# Fitting an antibody to the helices of a Hymenobacter OmpA family protein

A surface made of helices poses a chemical problem: most of its backbone hydrogen bonds are already satisfied, leaving a binder to work with side chains, helix ends and connecting loops. On this OmpA family protein from Hymenobacter, those offered a mixture of basic, aromatic and aliphatic groups. Nothing was measured experimentally; all structures and binding effects were computed predictions.

Target sequence: MLQPLTVGTTLGLDKVRFEQGSARLLSSSYPALKKLLQLLTETPSLTIELRGHTDNVGSAEKNVQLSERRVATVKAYLVRHGIAATRITGQGLGGAEPRASNEREATRQLNRRVEFRVTGR

Starting antibody Fv: VH: QVQLQQSGAELSKPGASVKMSCKASGYTFTSFSMHWIKQRPGQGLEWIGYIQTNGTDSEYNQNFKDKATLTADKSSSTAYMELSSLTSEDSAVYYCARMVFGLRYWGQGTTLTVSS VL: DIQLTQSPSSLAVSAGDNVTMSCKSSQSDDDDDEISYMVAWYQQKPGQSPKLLIYWDDDRSSGVPDRFTGSGSGTDFTLTISRVQVEDLAIYYCHQDDLSMTFGGGTKLEIK

Here is the predicted structure of the unmutated complex.
């Protein structure tokens, strides 16, 4: 689904996948990353913040660290593929910003995500 | 109409340095990175690295970390590569290229000859 | 450290023939084979810069004839040229840009 890309718009990269317990991208992530690359290429003035999230399971400190590393991996991929590094910031938020309830797995899995937020156009 | 125009052929002595240029047009230079590739006579292609065309940061192939320095000037939309401590193994054609789903746009190449 | 091995190193065919050339990615003990679609193909004619033919899974660059097709999975990739033309005389390189920025050694195509 395409939405208007105004500053503050947040879009999910729900199909970006990582090897369990690591920041290594799985090849199944490539289509979603290609779409993001296309967007950044077509709009050269577009700047984004990558935002990594986890659910609340496990250590909050480790979840922040893991989400930070995963965001850094996505940024490095985009930069290697031609996007200027100054167009991309990132932070790992761990479980600090849930999108859905953490009380049930059906909704908890929705918190395990990477998003990008438009920060400039 | 993306174009990458490289500087002319260079003849240098061993031990010297050389700086070559790649002038970009037809796109927003500072929004994308620039890659550099080496090709020795009769041999294949070897990636050197890329430069952030907003003037900072680069990533290098390990084999070139002590050989090549990549820079960019946003006001002239020009990327530069300096090669230091030249040897005969540095004699090659050097390309700049822009990555857009592959190395899609290439300069015409700059031939460097290092003669002893 | 990913290496791309191209074969054959050279071949000569008649105009009108179909040709296939191979690019094989190396794997370390720690490599994950889910990165199977990250190869691009380049054509370099004598005295010219390389030209992107196909990026990832048969995505032909603008102006490239449809007789050029790429395919592959896992670590094995192929470029196929149907009904080879005299102007296809070139060296063909494969390239990986997701794990490393690695070129294959090239396949030289000559027309008898």
């Amino acid at each position: 689904m395409l939405q208007p890309l105004t500053v503050g718009t947040t879009l999910g990269l729900d199909k970006v996948r990582f090897e369990q317990g690591s920041a290594r991208l799985l090849s199944s992530s490539y289509p979603a990353l290609k779409k993001l690359l296309q967007l950044l290429t077509e709009t050269p003035s577009l700047t984004i913040e990558l935002r990594g999230h986890t659910d609340n399971v496990g250590s909050a400190e480790k979840n922040v660290q893991l989400s930070e590393r995963r965001v850094a991996t996505v940024k490095a991929y985009l930069v290697r593929h031609g996007i200027a590094a100054t167009r991309i910031t990132g932070q790992g938020l761990g479980g600090a910003e849930p999108r859905a309830s953490n009380e049930r797995e059906a909704t908890r899995q929705l918190n395990r995500r990477v998003e990008f937020r438009v920060t400039g156009r | 109409q993306v174009q990458l125009q490289q500087s002319g052929a260079e003849l240098s002595k061993p031990g010297a340095s050389v700086k070559m240029s790649c002038k970009a047009s037809g796109y927003t230079f500072t929004s994308f990175s620039m890659h550099w590739i080496k090709q020795r006579p009769g041999q294949g292609l070897e990636w050197i690295g890329y430069i952030q065309t907003n003037g900072t940061d680069s990533e290098y192939n390990q084999n070139f970390k002590d050989k090549a320095t990549l820079t960019a000037d946003k006001s002239s939309s020009t990327a530069y590569m300096e090669l230091s401590s030249l040897t005969s193994e540095d004699s090659a054609v050097y390309y700049c290229a822009r990555m857009v789903f592959g190395l899609r746009y290439w300069g015409q190449g700059t031939t460097l000859t290092v003669s002893s | 450290d990913i290496q791309l091995t191209q074969s054959p190193s050279s071949l000569a065919v008649s105009a009108g023939d179909n040709v296939t050339m191979s690019c094989k990615s190396s794997q370390s003990d720690d490599d994950d084979d889910e990165i199977s679609y990250m190869v691009a193909w380049y054509q370099q004619k004598p005295g010219q810069s390389p030209k992107l033919l196909i990026y990832w899974d048969d995505d032909r660059s603008s102006g490239v004839p449809d007789r050029f097709t790429g395919s592959g999975s896992g670590t094995d990739f192929t470029l196929t040229i149907s009904r080879v033309q005299v102007e296809d005389l070139a060296i063909y390189y494969c390239h990986q840009d997701d794990l490393s920025m690695t070129f294959g050694g090239g396949t030289k195509l000559e027309i008898k």

Binder residues carry HC or LC for heavy or light chain, numbered sequentially along each chain rather than by an antibody scheme. Residues without a prefix belong to the target.

## Step 1: HC M99→I

HC M99, in CDR-H3, packed against H81. With isoleucine there, predicted affinity rose over the starting design, and the edit was kept. The contact remained H81, so the gain may have come from a stiffer, branched side chain filling the same place.

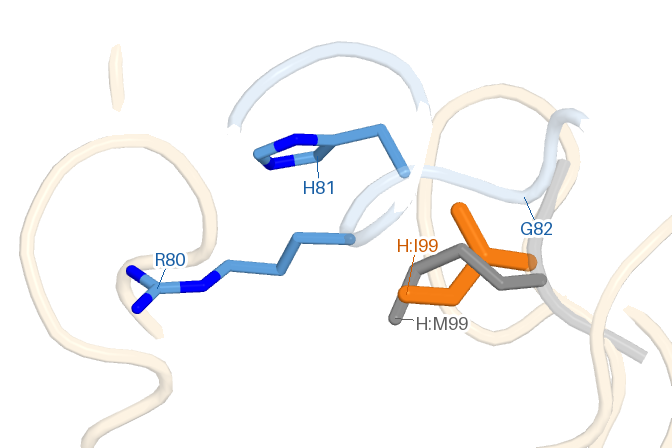
HC M99→I beside R80, H81 and G82, with the old side chain gray, the new one orange and target residues blue. In every panel, a dashed line is a polar contact in that particular model; the text goes by what most predictions agree on, which may be fewer bonds.

## Step 2: HC S31→A + LC D97→Q

HC S31, in CDR-H1, hydrogen-bonded to the P44 backbone and used its own backbone to bind A84 and R87. LC D97, in CDR-L3, lay against H81 with a backbone hydrogen bond. The pair was predicted to enhance affinity over the best design so far and was carried forward.

Alanine lost the bond to P44 but kept the backbone bonds and packing on P44 and R87, suggesting the hydroxyl was dispensable. Glutamine met H81 with its side chain. Neither edit could be credited alone.

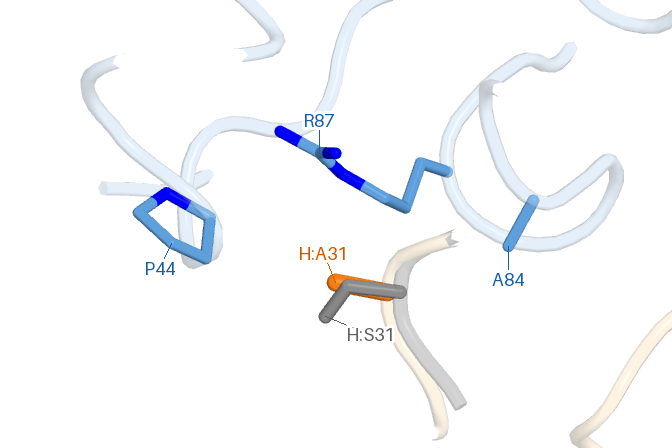
HC S31→A with P44, A84 and R87.

## Step 3: HC V100→G

HC V100, in CDR-H3, only grazed T41. The glycine variant was a much weaker predicted hit and was dropped. It gave no reliable binding pose. So slight a contact hardly explained that; valine probably helped hold the loop's shape, which glycine would loosen.

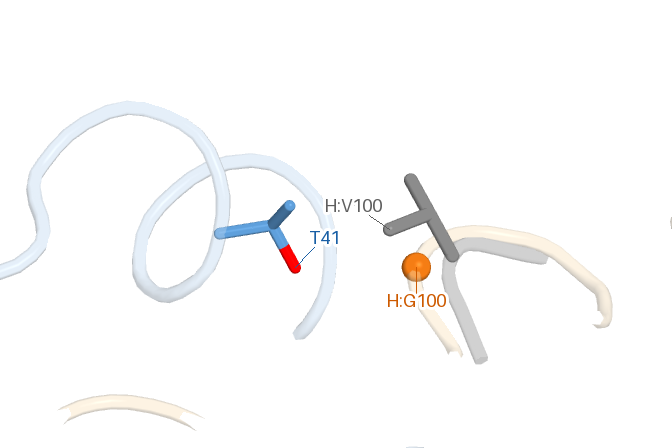
HC V100→G next to T41.

## Step 4: HC G55→T + LC D33→V + LC L99→K

Neither HC G55 in CDR-H2 nor LC D33 in CDR-L1 had a persistent target contact, while the backbone of LC L99 hydrogen-bonded to R80. This variant outperformed the best design so far in the prediction and replaced it.

The new residues merely brushed T86, R24 and R80, respectively. LC M38 gained packing on Y77, but LC D98 lost its hold on Y77 and H81, and HC N54 its packing on T86. These shifts did not clearly explain the gain.

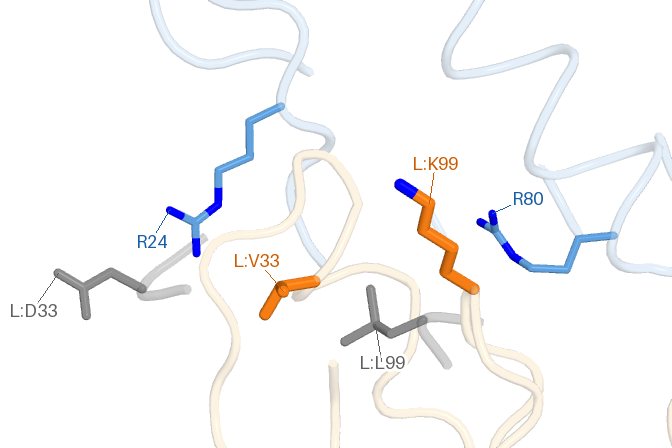
LC D33→V + LC L99→K near R24 and R80, with the old binder superimposed on the new pose.

## Step 5: LC I35→A

LC I35, in CDR-L1, sat at the edge of Y30. The alanine variant was probably indistinguishable in predicted binding and was not adopted. Alanine grazed Y30 too, so the extra bulk had apparently contributed little.

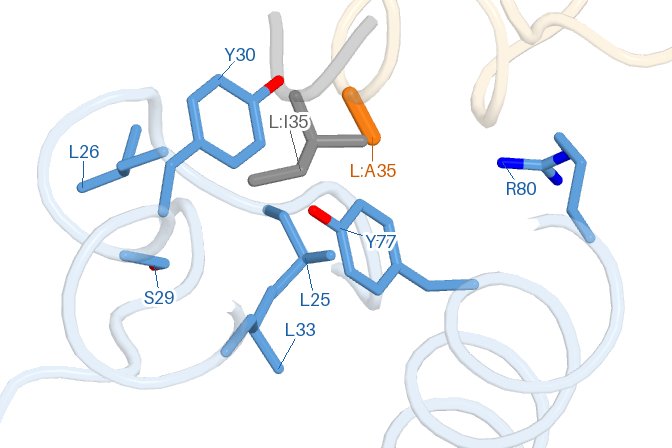
LC I35→A amid target residues including L25, Y30 and Y77.

## Step 6: HC S33→W + HC F101→Y

HC S33, in CDR-H1, formed a backbone-to-backbone hydrogen bond with G82, and HC F101, in CDR-H3, rested on K34, L37 and Q38. With both edits, predicted affinity fell sharply, and they were discarded.

No dependable pose emerged. Tryptophan may have crowded the close backbone approach, or tyrosine may have pushed a hydroxyl into a snug nonpolar contact.

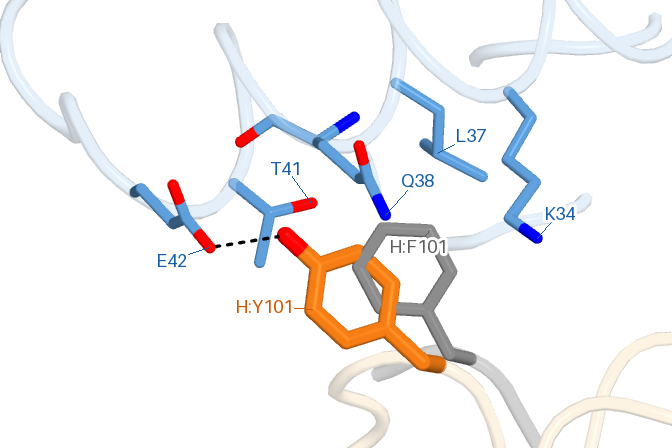
HC F101→Y with K34, L37, Q38, T41 and E42.

## Step 7: HC S33→G + LC D32→I + LC I35→T

HC S33 held its backbone bond to G82, LC D32 had no stable partner, and LC I35 skimmed Y30. The combination was predicted to preserve affinity, and the best design so far stood.

Glycine kept the G82 bond, which needed no side chain. LC I32 brushed T73 and the LC T35 backbone bonded to Y30, while LC E34 left L26 and S27, and LC M38 left Y77. Gains and losses plausibly cancelled.

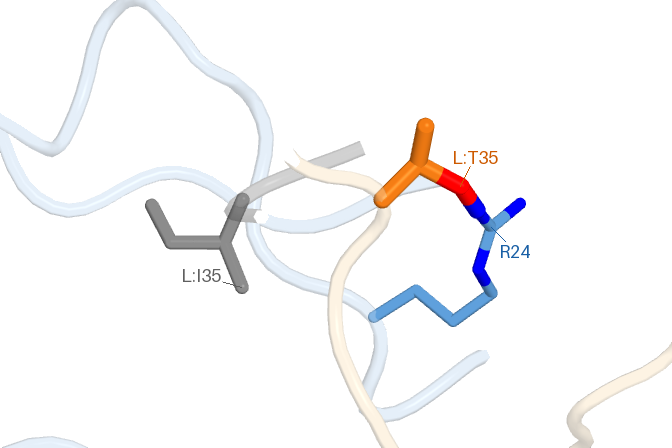
LC I35→T with R24, the old binder overlaid on the new pose.

## Step 8: HC F32→N + HC S33→Q + LC M38→I

HC F32 packed on T41, P44 and I83, beside the bond from HC S33 to G82. LC M38 lay against Y30, Y77 and H81. The edited binder was a far weaker predicted hit and was set aside.

It could not be placed confidently on the target. Replacing an aromatic ring with a small amide on a largely nonpolar patch was a likely cause, though glutamine's length or isoleucine's branching could also have interfered.

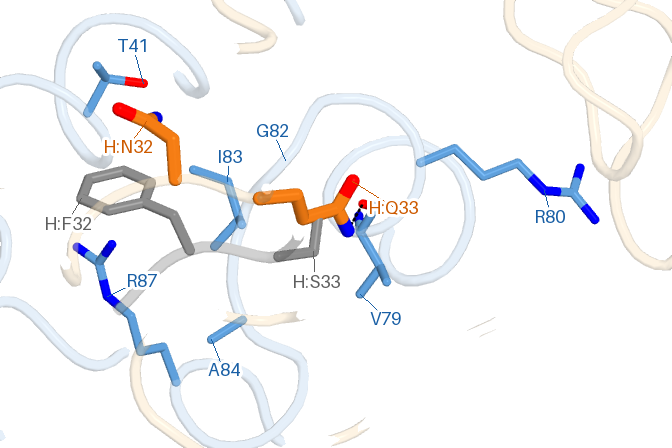
HC F32→N + HC S33→Q with nearby residues including T41, G82 and I83.

## Step 9: HC S33→N + LC D98→G

HC S33 still bound G82 through its backbone, and LC D98 made only glancing contact with R80. In the prediction this pair outperformed the best design so far, and both edits were retained.

Asparagine kept the G82 bond and added hydrogen bonds to the V79 and I83 backbones. A short amide suits the exposed peptide groups where a helix ends. LC G98 still grazed R80, while LC D29 gained a salt bridge to R24 and LC D32 packed on A23 and R24. Some packing by HC Q52 and LC E34 was lost. Either edit could have driven the gain.

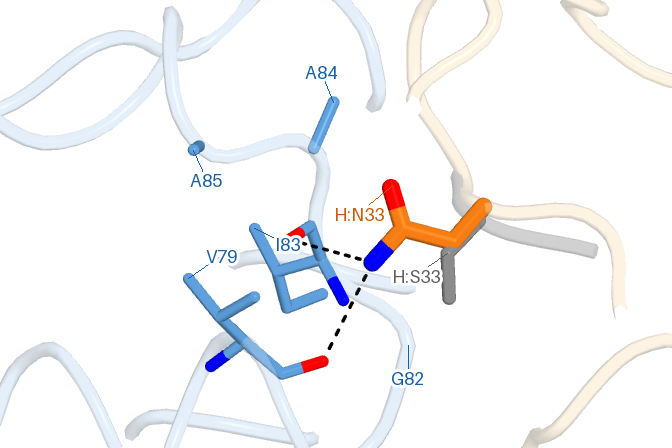
HC S33→N with V79, G82, I83, A84 and A85.

## Step 10: HC N54→G + LC V33→P + LC M38→S

HC N54 hydrogen-bonded to T86, LC V33 now packed on Y30 and Y77, and LC M38 on Y77. The variant was predicted to bind much more loosely and was rejected.

Glycine and serine made no lasting contacts, and proline only skimmed R24, L25 and Y30. CDR-L1 also lost the LC D29 salt bridge and backbone bonds to L25 and Y77. Proline may have distorted that loop, compounding the loss of side-chain contacts.

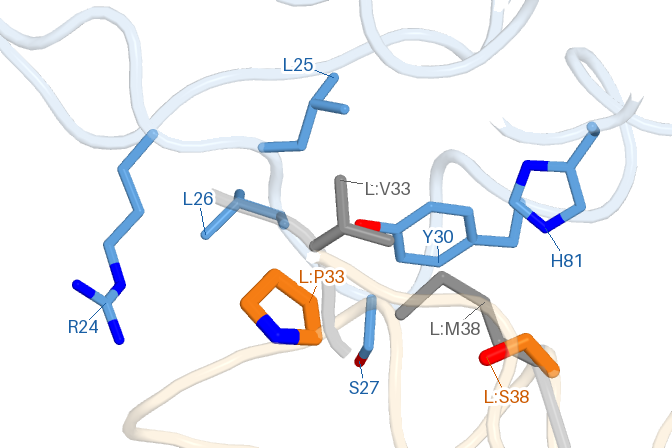
LC V33→P + LC M38→S near R24, L25, Y30 and H81, with the old binder superimposed on the new pose.

## Step 11: HC N33→S + HC Q52→D + LC V33→M

HC N33 bonded to the backbone at V79, G82 and I83, HC Q52 to that of A85, and LC V33 lay on Y30 and Y77. With these edits, predicted affinity stayed about level, and none was kept.

Serine retained only the G82 bond. Aspartate preserved the A85 bond and packed on A84, methionine reached T73, A76 and Y77, and LC Y55 gained a hydrogen bond to H81. These additions may have offset the missing amide.

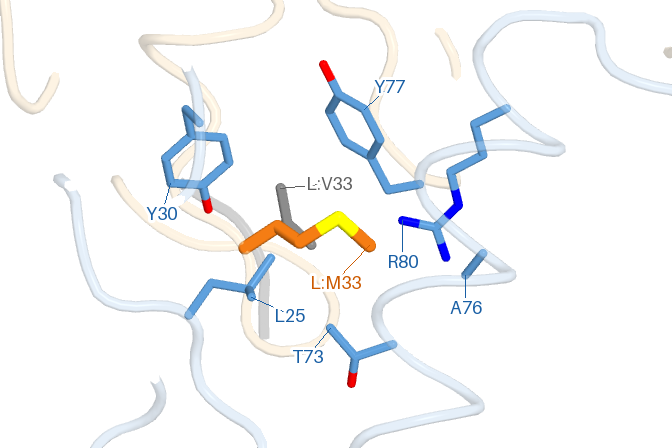
LC V33→M with residues including Y30, T73, A76 and Y77.

## Step 12: HC S58→A + HC V100→K

HC S58, in CDR-H2, had no regular target contact, and HC V100 brushed T41. The pair was predicted to reduce affinity and was not taken forward.

Alanine stayed clear of the target. Lysine packed on T41, but the HC N54 bond to T86 and the LC D29 salt bridge disappeared. Lysine may have supported the loop less well than valine, although its effect was not isolated.

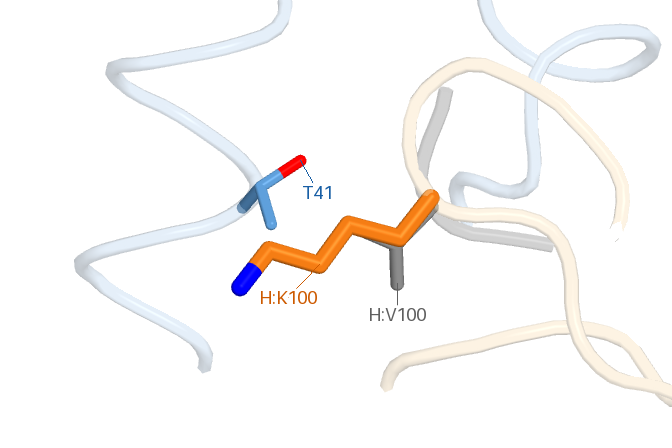
HC V100→K beside T41.

## Step 13: LC Y37→H + LC S100→T

LC Y37, in CDR-L1, packed on S27 and Y30 and bonded to Y77 through its backbone; LC S100, in CDR-L3, had no steady partner. The result was a comparable predicted hit, leaving the best design so far unchanged.

Histidine kept only the Y30 packing, threonine added nothing, and LC E34 picked up S27. A smaller ring apparently sufficed.

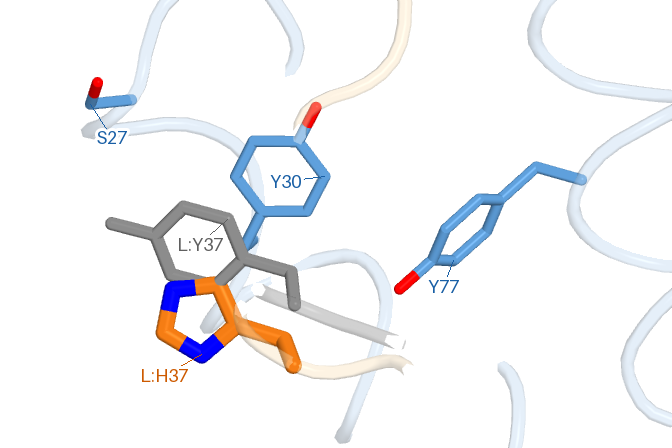
LC Y37→H with S27, Y30 and Y77.

## Step 14: HC V100→K + LC V33→P

HC V100 lay just within reach of T41, and LC V33 packed on Y30 and Y77. The predicted binder fell far short of the best design so far and was discarded.

Lysine again packed on T41, but proline had no stable contact, and CDR-L1 lost its salt bridge from LC D29 and its backbone bond to L25. Both losses had also accompanied proline in step 10, suggesting that it disturbed the loop.

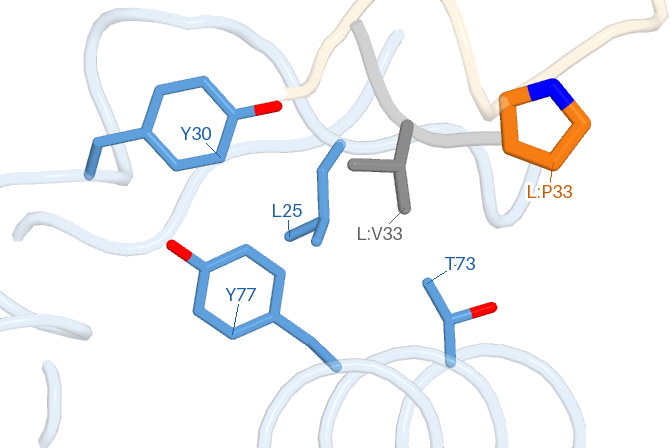
LC V33→P with L25, Y30, T73 and Y77.

## Step 15: HC E59→D + HC I99→S

HC E59, in CDR-H2, no longer had a consistent target contact, while HC I99 packed on H81 and G82. Predicted binding was probably looser, and the edits were dropped.

Aspartate found no partner. Serine hydrogen-bonded to the H81 and G82 backbones, while LC Q97 lost its bond to H81 and LC Y55 gained one. The polar contacts apparently did not repay the lost nonpolar packing.

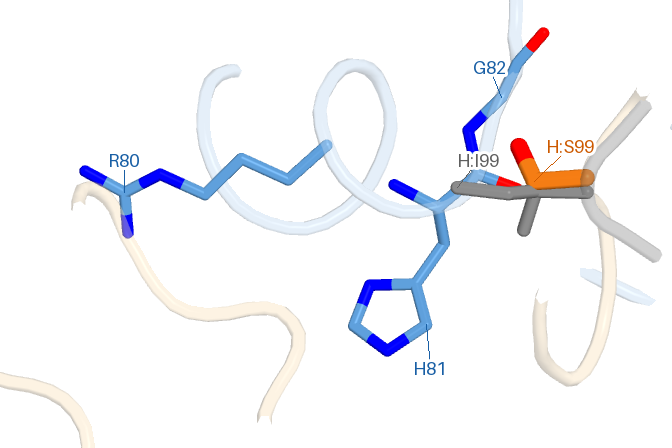
HC I99→S with R80, H81 and G82.

## The resulting design

The best design came from step 9 and carried HC S31→A + HC S33→N + HC G55→T + HC M99→I + LC D33→V + LC D97→Q + LC D98→G + LC L99→K. Its predicted binding was far better than at the start, with a confidently modelled interface.

Final sequence: VH: QVQLQQSGAELSKPGASVKMSCKASGYTFTAFNMHWIKQRPGQGLEWIGYIQTNTTDSEYNQNFKDKATLTADKSSSTAYMELSSLTSEDSAVYYCARIVFGLRYWGQGTTLTVSS VL: DIQLTQSPSSLAVSAGDNVTMSCKSSQSDDDDVEISYMVAWYQQKPGQSPKLLIYWDDDRSSGVPDRFTGSGSGTDFTLTISRVQVEDLAIYYCHQQGKSMTFGGGTKLEIK

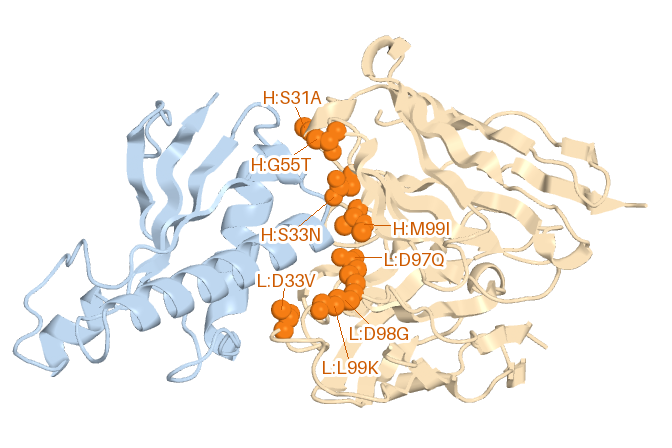
The final complex, target pale blue and binder pale orange, with side chains that differ from the start as orange spheres.

## What this target wants

The predictions favored a close fit around V79 to R87. That meant alanine at HC 31, a small or short polar residue at HC 33, isoleucine at HC 99 and a hydrogen-bonding partner for H81, such as LC Q97. On the neighboring helix, the favored designs kept HC F32 against T41 and P44 and HC F101 across K34, L37 and Q38, with valine at HC 100 between the CDR-H3 contacts.

In the light chain, they favored nonpolar cover for Y30 and Y77, from valine or methionine at LC 33 together with LC Y37, LC M38 and LC W56. Acidic LC D29 and LC E34 paired with R24, and LC D59 with K34. LC 35 tolerated smaller residues.

The clearest thing to avoid was glycine at HC 100. On evidence from combined edits only, the predictions also disfavored lysine there, proline at LC 33, long or bulky residues at HC 33, serine at HC 99, and more polar replacements for HC F32 or HC F101.